# An antibody against arsenate reductase

Arsenate reductase is an enzyme that converts arsenate to arsenite. The site considered here combines short helical stretches with neighbouring loops and is rich in charged side chains.

Target sequence: MSDVTIYHNPRCSKSRETLELLRSRGVEPTVVEYLKTPPGAAELSAILAKLGKAPRDITRAKEAAEAGIAKDLDGVALITALSAHPAAIERPIVVKGDRARVGRPPESVLDLL

Starting antibody Fv: VH: EVQLVESGGGLVRPGRSLRLSCTVSGFTLSDYKMSWVRQAPGKGLEWISFINTKAYSYTKEYAASVKGRFTISRDDSKNIAYLQMNSLKTEDTAVYYCTRGGLHDSGYSSNRYMDVWGQGTTVTVSS VL: DIQMTQSPSSLSASVGDRVTITCRTSQDIEDDLAWYQQKPGKAPKLLIFDASTLHTGVPSRFSGSGSGTVFTLTISSLQPEDFAAYYCQQSNTFPLTFGQGTRLEIK

Predicted starting complex, target first:
């Protein structure tokens, strides 16, 4: 297995395209279906640090609203809420070592390689 | 200015072949995914083929109605995309459009909707 | 394959009317839906992508909404140049598919 992990939703076209892109470059990432195996708050905090992003930056607004996540929630409270409601997490997220990228567009993950 | 211009259409008998070309200007073809869409007289739009960029190893997709008979290709150095149409049938009679995949928030095309269309070239297959 | 069903298939309306066209999909496609306008004898033109994002240069009277399996295109105040055919298209899964089209005619 490579040192690359993708937090993947197979029903999301951009998530599938990102995985295809990694494989086209000879990378076989560890695939985490985060809807089935949600990252805990500590794992999500580590991912955010690698992304260099705030938790609101990876929050899907419509899904968060449906889950009852307040628009003004932030910080550790928002991270905890995202962990509890993983459908509200933006996807895909690709992690390599101490860096990460959101695959939107999918080609942005090529910077990790 | 962004343009796609199709050529190579015409009247042919069933069983024959045609090659369509799509010449692009105003953008760099190699950055974009491309599709062919056709429209039979008085009918709706039918997507028929797709070709990805070099980053995705030029993967190709086909509608069931043309798979095995049509071949999409691209020559990025010439800014031309192609549709080779073999074993033509009367039901292939249509206006054929080449289309450019759209962009979303970057300089790389990752989307499969069609943000720019050519004017179309007419293919008529009849006895 | 993902089937795309538009309703209505045709409609007549007057300048100034509010018009809504619905596109239903046989599978969840998230927001991977585009809307196109086609005038007679012309190539289609992109109006909306990602279900609700207005393409550059498209008048603000056009709007899109929906996600999952039900999507709508709305024209808030119909103009003479809006009489055309309208198509939805999903970009989620190959083969890419279009709705059968909606013809919008002047009353």
């Amino acid at each position: 297995m490579s040192d690359v992990t993708i937090y993947h939703n197979p029903r999301c076209s951009k998530s599938r395209e990102t995985l295809e892109l990694l494989r086209s470059r000879g990378v076989e990432p560890t695939v985490v279906e985060y809807l089935k195996t949600p990252p805990g708050a500590a794992e999500l905090s580590a991912i955010l640090a690698k992304l260099g992003k705030a938790p609101r930056d990876i929050t899907r607004a419509k899904e968060a609203a449906e889950a009852g996540i307040a628009k003004d929630l932030d910080g550790v409270a928002l991270i905890t809420a995202l962990s509890a409601h993983p459908a509200a997490i933006e996807r895909p997220i690709v992690v390599k070592g101490d860096r990460a990228r959101v695959g939107r567009p999918p080609e942005s993950v090529l910077d990790l390689l | 200015e962004v343009q796609l211009v199709e050529s190579g259409g015409g009247l042919v008998r069933p069983g024959r072949s045609l090659r369509l070309s799509c010449t692009v200007s105003g953008f760099t073809l190699s950055d974009y995914k491309m599709s062919w869409v056709r429209q039979a007289p008085g009918k709706g739009l039918e997507w028929i083929s797709f070709i990805n960029t070099k980053a995705y190893s030029y993967t190709k997709e086909y509608a069931a109605s043309v798979k095995g008979r049509f071949t999409i290709s691209r020559d990025d150095s010439k800014n031309i995309a192609y549709l080779q149409m073999n074993s033509l049938k009367t039901e292939d009679t249509a206006v054929y459009y080449c289309t450019r995949g759209g962009l979303h928030d970057s300089g790389y095309s990752s989307n499969r909707y069609m943000d720019v269309w050519g004017q179309g070239t007419t293919v008529t297959v009849s006895s | 394959d993902i089937q795309m069903t538009q309703s209505p298939s045709s409609l007549s309306a007057s300048v100034g009317d509010r018009v809504t066209i619905t596109c239903r999909t046989s599978q969840d496609i998230e927001d991977d839906l585009a809307w196109y306008q086609q005038k007679p004898g012309k190539a289609p033109k992109l109006l909306i992508f990602d279900a609700s994002t207005l393409h550059t240069g498209v008048p603000s009277r056009f709007s899109g909404s929906g996600s999952g399996t039900v999507f709508t295109l709305t024209i808030s105040s119909l103009q003479p140049e809006d009489f055309a055919a309208y198509y939805c298209q999903q970009s989620n899964t190959f083969p890419l598919t279009f709705g059968q089209g909606t013809r919008l005619e002047i009353k």

Heavy- and light-chain residues carry the prefixes H: and L:, and target residues have none. Numbering runs sequentially along each chain. All structures and binding effects here are computed, not measured.

At the start, the heavy chain meets the target's acidic Glu17, Glu20 and Glu107 and the nonpolar Leu21. The light chain faces Ser13 and the basic Lys14, Arg16 and Arg91. Each step modifies the best design so far.

## CDR-H2 and the surface around Leu21

Step 1 makes H:Tyr56Lys and H:Ser106Gly, and the variant is predicted to be a weaker binder than the start. H:Tyr56 hydrogen-bonds to Glu17 and Glu107 and lies against both, as well as Glu20 and Leu21, while H:Ser106 has no stable contact. Lysine might seem suited to these acids, but the variant has no reliable pose to explain the loss.

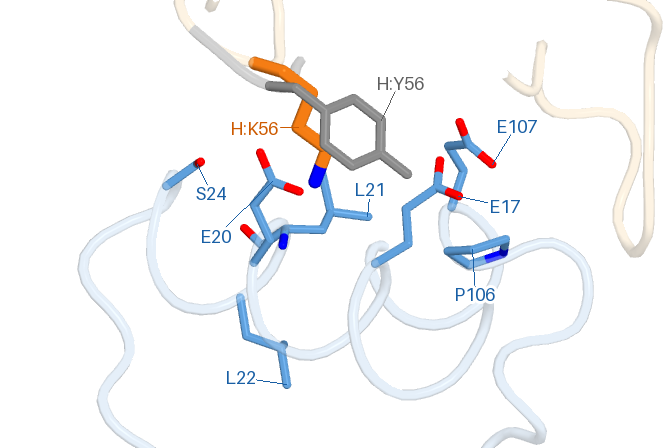
H:Tyr56Lys overlaid on the earlier pose near Glu17, Leu21 and Glu107, with the old side chain gray, the new one orange and target residues blue. In every panel, a dashed line is a polar contact in that particular model; a bond that most other predictions lack is treated as absent in the text.

Step 2 combines H:Tyr56Trp, H:Ser110Leu, L:Asp32Thr and L:Ser91Tyr, and computed engagement is reduced. Besides replacing the tyrosine, it enlarges a serine resting on Pro106 and removes the carboxylate that bonds to Ser13 and Lys14. Placement is again uncertain, and no single change can be blamed.

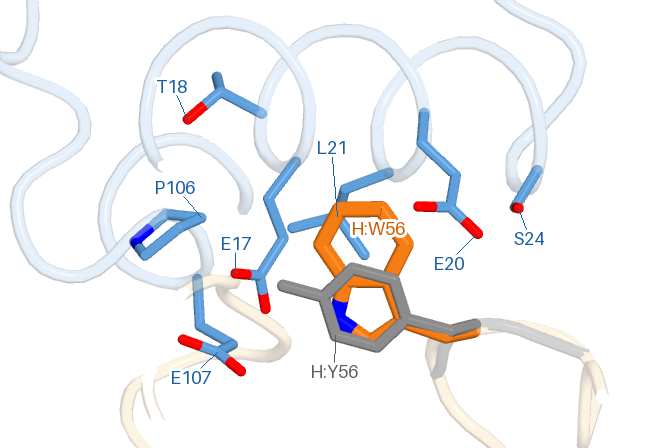
H:Tyr56Trp overlaid on the earlier pose near Glu17, Glu20, Leu21 and Glu107.

In step 3, H:Tyr56Met yields a binder expected to grip more firmly, and the change is kept. Methionine gives up both tyrosine hydrogen bonds but still lies against Leu21 and Glu107. Elsewhere, H:Thr59 loses its hydrogen bond to Glu20 and L:Glu30 gains one to Asn9. A flexible nonpolar fit may matter more here than the ring's polar bonds.

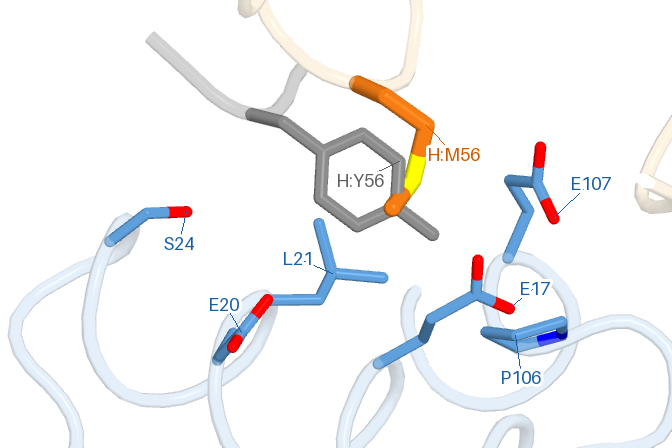
H:Tyr56Met beside Glu17, Leu21 and Glu107.

## CDR-L1 and the surroundings of Ser13

With L:Asp31Glu in step 4, the antibody is predicted to bind less tightly than the best design so far. The aspartate has no lasting contact and the glutamate variant cannot be placed reliably, so contacts do not explain the cost of one extra methylene.

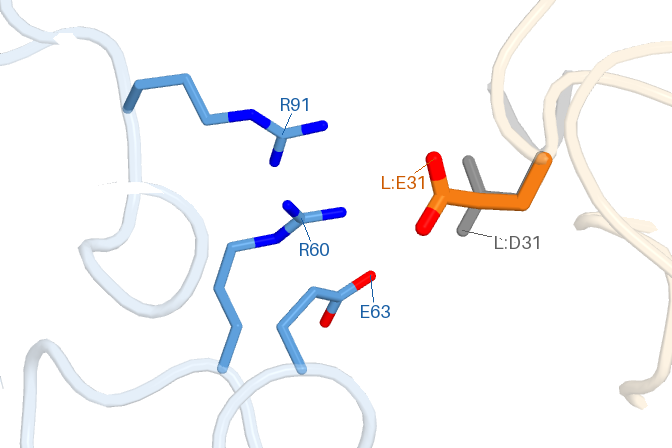
L:Asp31Glu overlaid on the earlier pose near Arg60, Glu63 and Arg91.

Step 5 pairs H:Ala55Val with L:Asp32Glu, and the variant is predicted to be by far the stronger binder. Valine retains the backbone hydrogen bond to Arg25 and adds packing against Glu107. Where L:Asp32 only hydrogen-bonds to Ser13, the longer glutamate also reaches that residue's backbone and rests against it.

These gains seem to outweigh lost packing at Pro105 and Cys12, a lost L:Asn92 hydrogen bond to Arg16, and the approach of L:Asp31 to the like-charged Glu63. Both changes carry forward, with their individual shares unresolved.

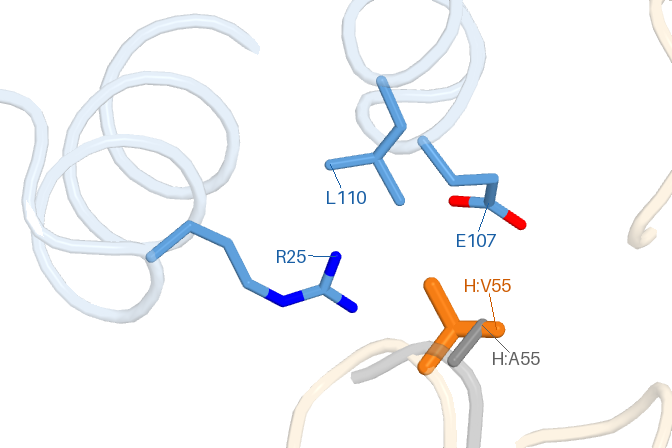
H:Ala55Val beside Arg25, Glu107 and Leu110.

Step 6 makes L:Glu32Ser, and modelled engagement falls sharply. No dependable pose emerges. Serine lacks the charge, and presumably the reach, with which glutamate holds Ser13.

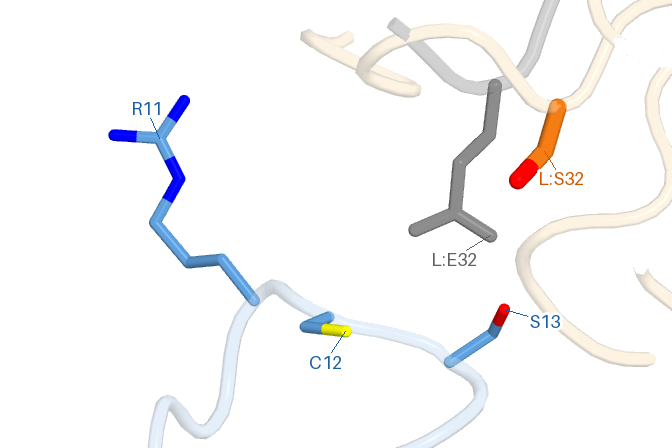
L:Glu32Ser beside Arg11, Cys12 and Ser13.

In step 7, H:Lys33Arg, H:Ser57Asn, L:Glu32Asp and L:Ser52Asp yield a binder expected to grip far less firmly. H:Arg33 keeps the salt bridge to Glu17 and adds one to Glu107, H:Asn57 gains a hydrogen bond to Ser24, and L:Asp52 grazes Lys62. L:Asp32 still bonds to Ser13 but loses the backbone bond and the packing. That shortening is a plausible cause, though it is not isolated.

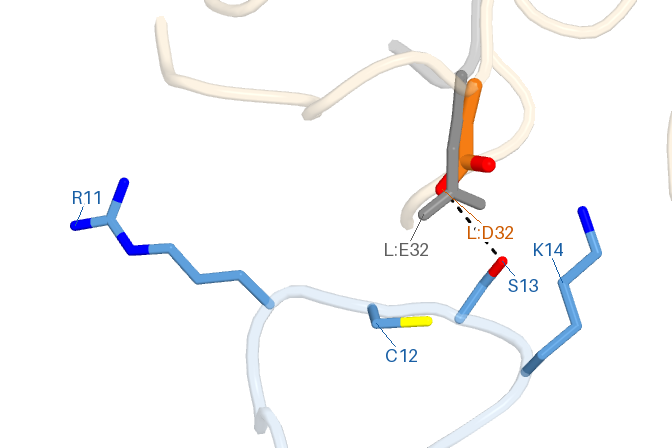
L:Glu32Asp beside Arg11, Cys12, Ser13 and Lys14.

With L:Asp31Gly in step 8, the modelled antibody appears to bind about as tightly as the best design so far, which stays unchanged. Glycine removes the charge near Glu63, and H:His104 and H:Tyr108 gain contacts around Pro105. The repulsion may be mild, or its relief offset by a looser loop.

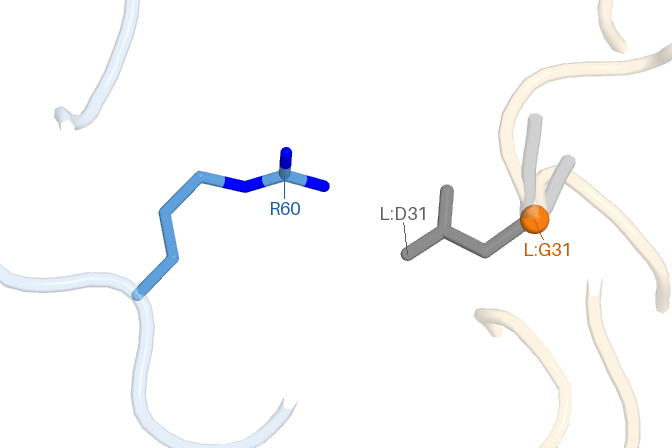
L:Asp31Gly near Arg60.

## CDR-H3 and the neighbouring loops

The H:Ser106Tyr variant of step 9 is predicted to be much the weaker binder. Serine only brushes Pro105, and tyrosine finds no steady partner. So small a difference in contacts does not explain so large a loss.

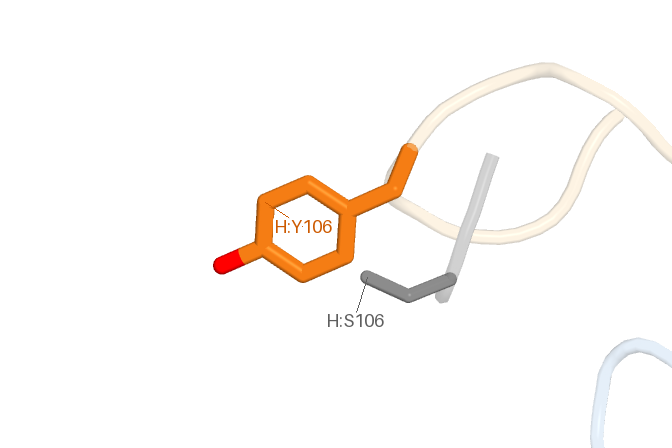
H:Ser106Tyr, with the earlier binder overlaid on the new pose and no target residue close enough to draw.

Step 10 combines H:Val55Ile, H:Met56Phe, H:Arg112His and L:Ser91Tyr, and computed engagement is greatly reduced. Isoleucine makes only glancing contacts where valine bonds to Arg25 and packs against Glu107. Phenylalanine keeps the contacts methionine now has with Glu17 and Leu21, while H:His112 and L:Tyr91 merely skim the target. The light chain gains salt bridges to Arg60 and Lys14 but loses contacts with Arg11 and Asn9. Either chain could account for the decline.

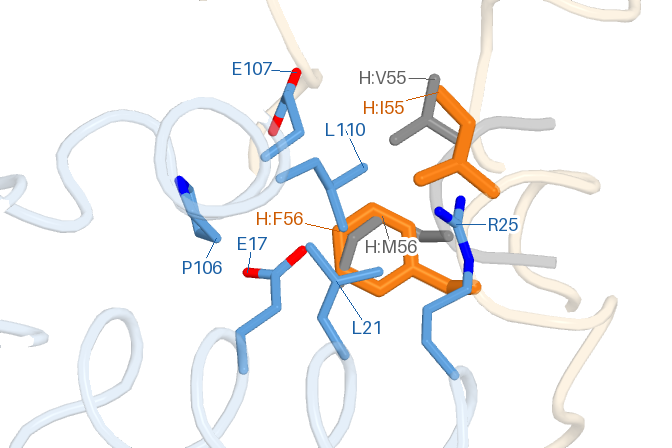
H:Met56Phe and H:Val55Ile beside Glu17, Leu21, Arg25 and Glu107.

In step 11, H:Asn52His, H:Met56Tyr, H:Ser110Thr and L:Glu32Asn yield a binder expected to grip far less firmly, with no trustworthy pose. H:Asn52 and H:Ser110 have only marginal contacts to lose, at Glu17 and Lys14 respectively. The likelier causes are the return to tyrosine and the loss of the glutamate facing Ser13.

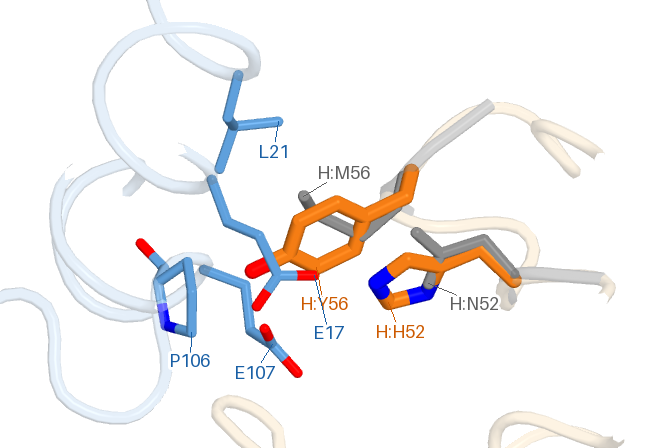
H:Met56Tyr and H:Asn52His overlaid on the earlier pose near Glu17, Leu21 and Glu107.

With H:Asp105Ser, H:Tyr108Leu, H:Arg112Leu and L:Asp31Lys in step 12, the antibody is predicted to bind much less tightly. Like-charge pairings with Arg16 and Glu63 disappear, but so does the packing of H:Tyr108 against the target's Arg104. None of the new side chains makes a firm contact, and the whole pose shifts, which obscures the cause.

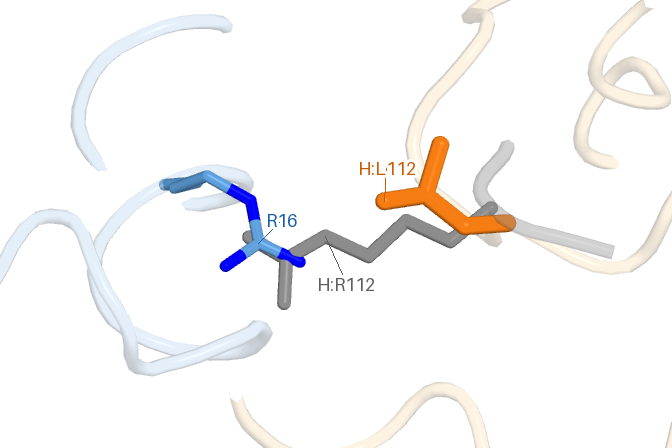
H:Arg112Leu near Arg16, with the earlier binder overlaid on the new pose.

The L:Glu32Gln variant of step 13 is computed to be a far weaker binder than the best design so far. Glutamine has glutamate's length and can form hydrogen bonds, yet the hold on Ser13 gives way to an uncertain pose. This suggests that the carboxylate matters as well as the reach.

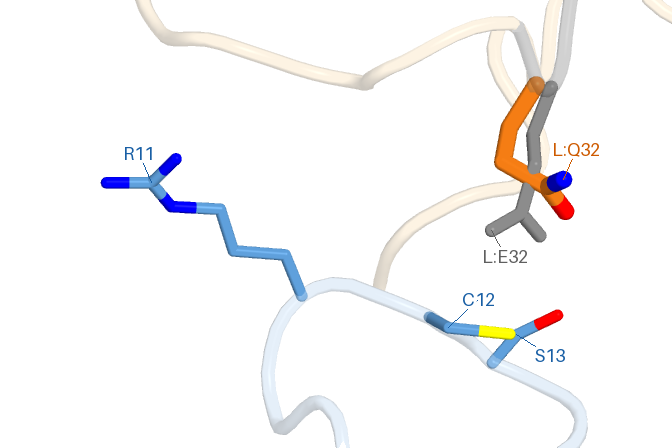
L:Glu32Gln overlaid on the earlier pose near Arg11, Cys12 and Ser13.

Step 14 makes H:Ser57Asn, H:His104Arg, H:Ser109Asn and H:Arg112Asn, and predicted engagement improves. Two previously unengaged positions find partners: H:Asn57 hydrogen-bonds to Ser24, and H:Arg104 lies against Glu107 in a salt bridge. H:Asn109 trades a backbone bond to Lys14 for hydrogen bonds to Arg60 and Arg91, while H:Asn112 removes a positive charge near Arg16. H:Tyr108 also gains backbone bonds to the target's Lys14 and Arg104.

Better matching of charges and polar groups probably contributes, although the credit belongs to the set. All four changes are kept.

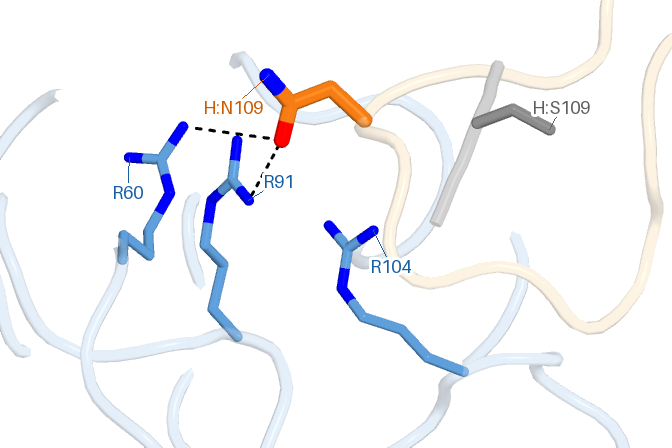
H:Ser109Asn near the target's Arg60, Arg91 and Arg104, with the earlier binder overlaid on the new pose.

## The contacts at Arg11, Pro105 and Leu21

In step 15, H:Asp105Met and L:Asp28Glu yield a binder expected to grip less firmly. H:Asp105 now rests on Pro105, a contact methionine fails to keep. L:Asp28 packs against Arg11 and forms a salt bridge with it, whereas glutamate scarcely meets it despite having the same charge. Either loss could matter.

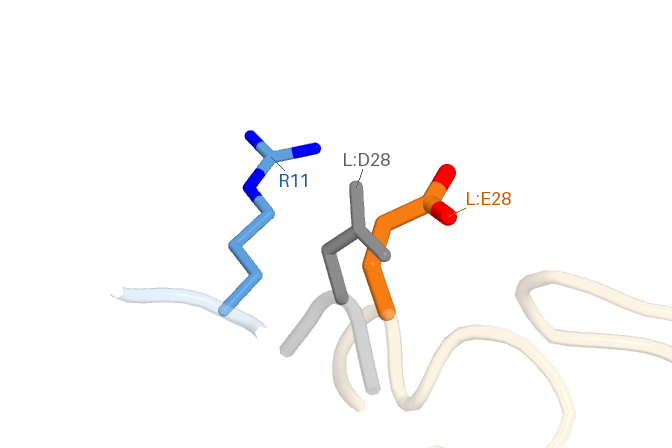
L:Asp28Glu beside Arg11.

With H:Met56Phe alone in step 16, the modelled antibody appears to bind far less tightly. The ring keeps contact with Glu17 and Leu21 and adds Pro106, and L:Asp31 gains a salt bridge to Arg60. However, the hydrogen bonds from H:Asn52 to Glu17 and H:Asn57 to Ser24 are lost, as is the salt bridge from H:Arg104 to Glu107. The rigid ring may fit only at its neighbours' expense.

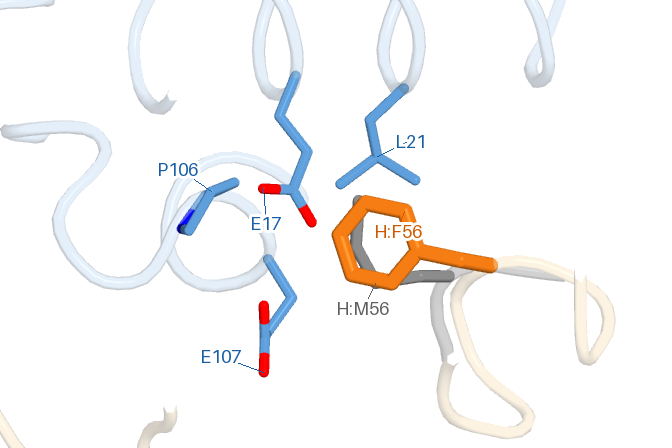
H:Met56Phe beside Glu17, Leu21, Pro106 and Glu107.

## The interface as a whole

The best design overall comes from step 14 and is predicted to bind far better than the start. It carries H:Ala55Val, H:Tyr56Met, H:Ser57Asn, H:His104Arg, H:Ser109Asn, H:Arg112Asn and L:Asp32Glu.

Final sequence: VH: EVQLVESGGGLVRPGRSLRLSCTVSGFTLSDYKMSWVRQAPGKGLEWISFINTKVMNYTKEYAASVKGRFTISRDDSKNIAYLQMNSLKTEDTAVYYCTRGGLRDSGYNSNNYMDVWGQGTTVTVSS VL: DIQMTQSPSSLSASVGDRVTITCRTSQDIEDELAWYQQKPGKAPKLLIFDASTLHTGVPSRFSGSGSGTVFTLTISSLQPEDFAAYYCQQSNTFPLTFGQGTRLEIK

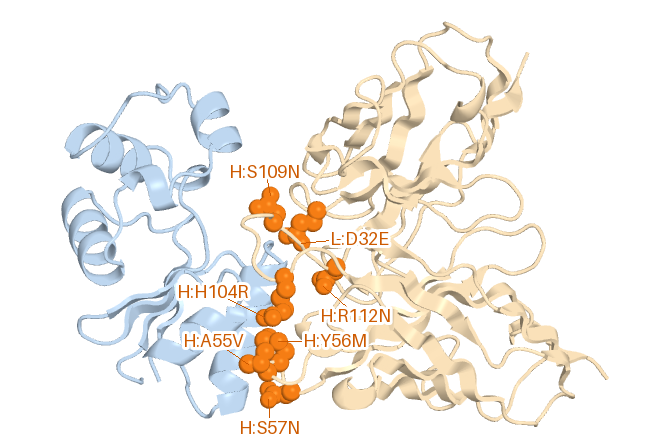
The final complex, with the target pale blue, the binder pale orange and side chains that differ from the start as orange spheres.

The predictions most clearly favor a long carboxylate at L:32 to hold Ser13 and a flexible nonpolar methionine at H:56 against Leu21. With less certainty, since the changes come in groups, they favor a compact nonpolar residue at H:55, a positive one at H:104 facing Glu107, and neutral amides at H:57, H:109 and H:112. The preferred design also has salt bridges from H:Lys33 to Glu17, L:Asp28 to Arg11 and L:Glu30 to Arg91.

The predictions disfavor aromatic rings at H:56, tyrosine at H:106, shorter or neutral residues at L:32, and glutamate at L:31. On this target, they give little reward to new contacts that come at the cost of established polar ones.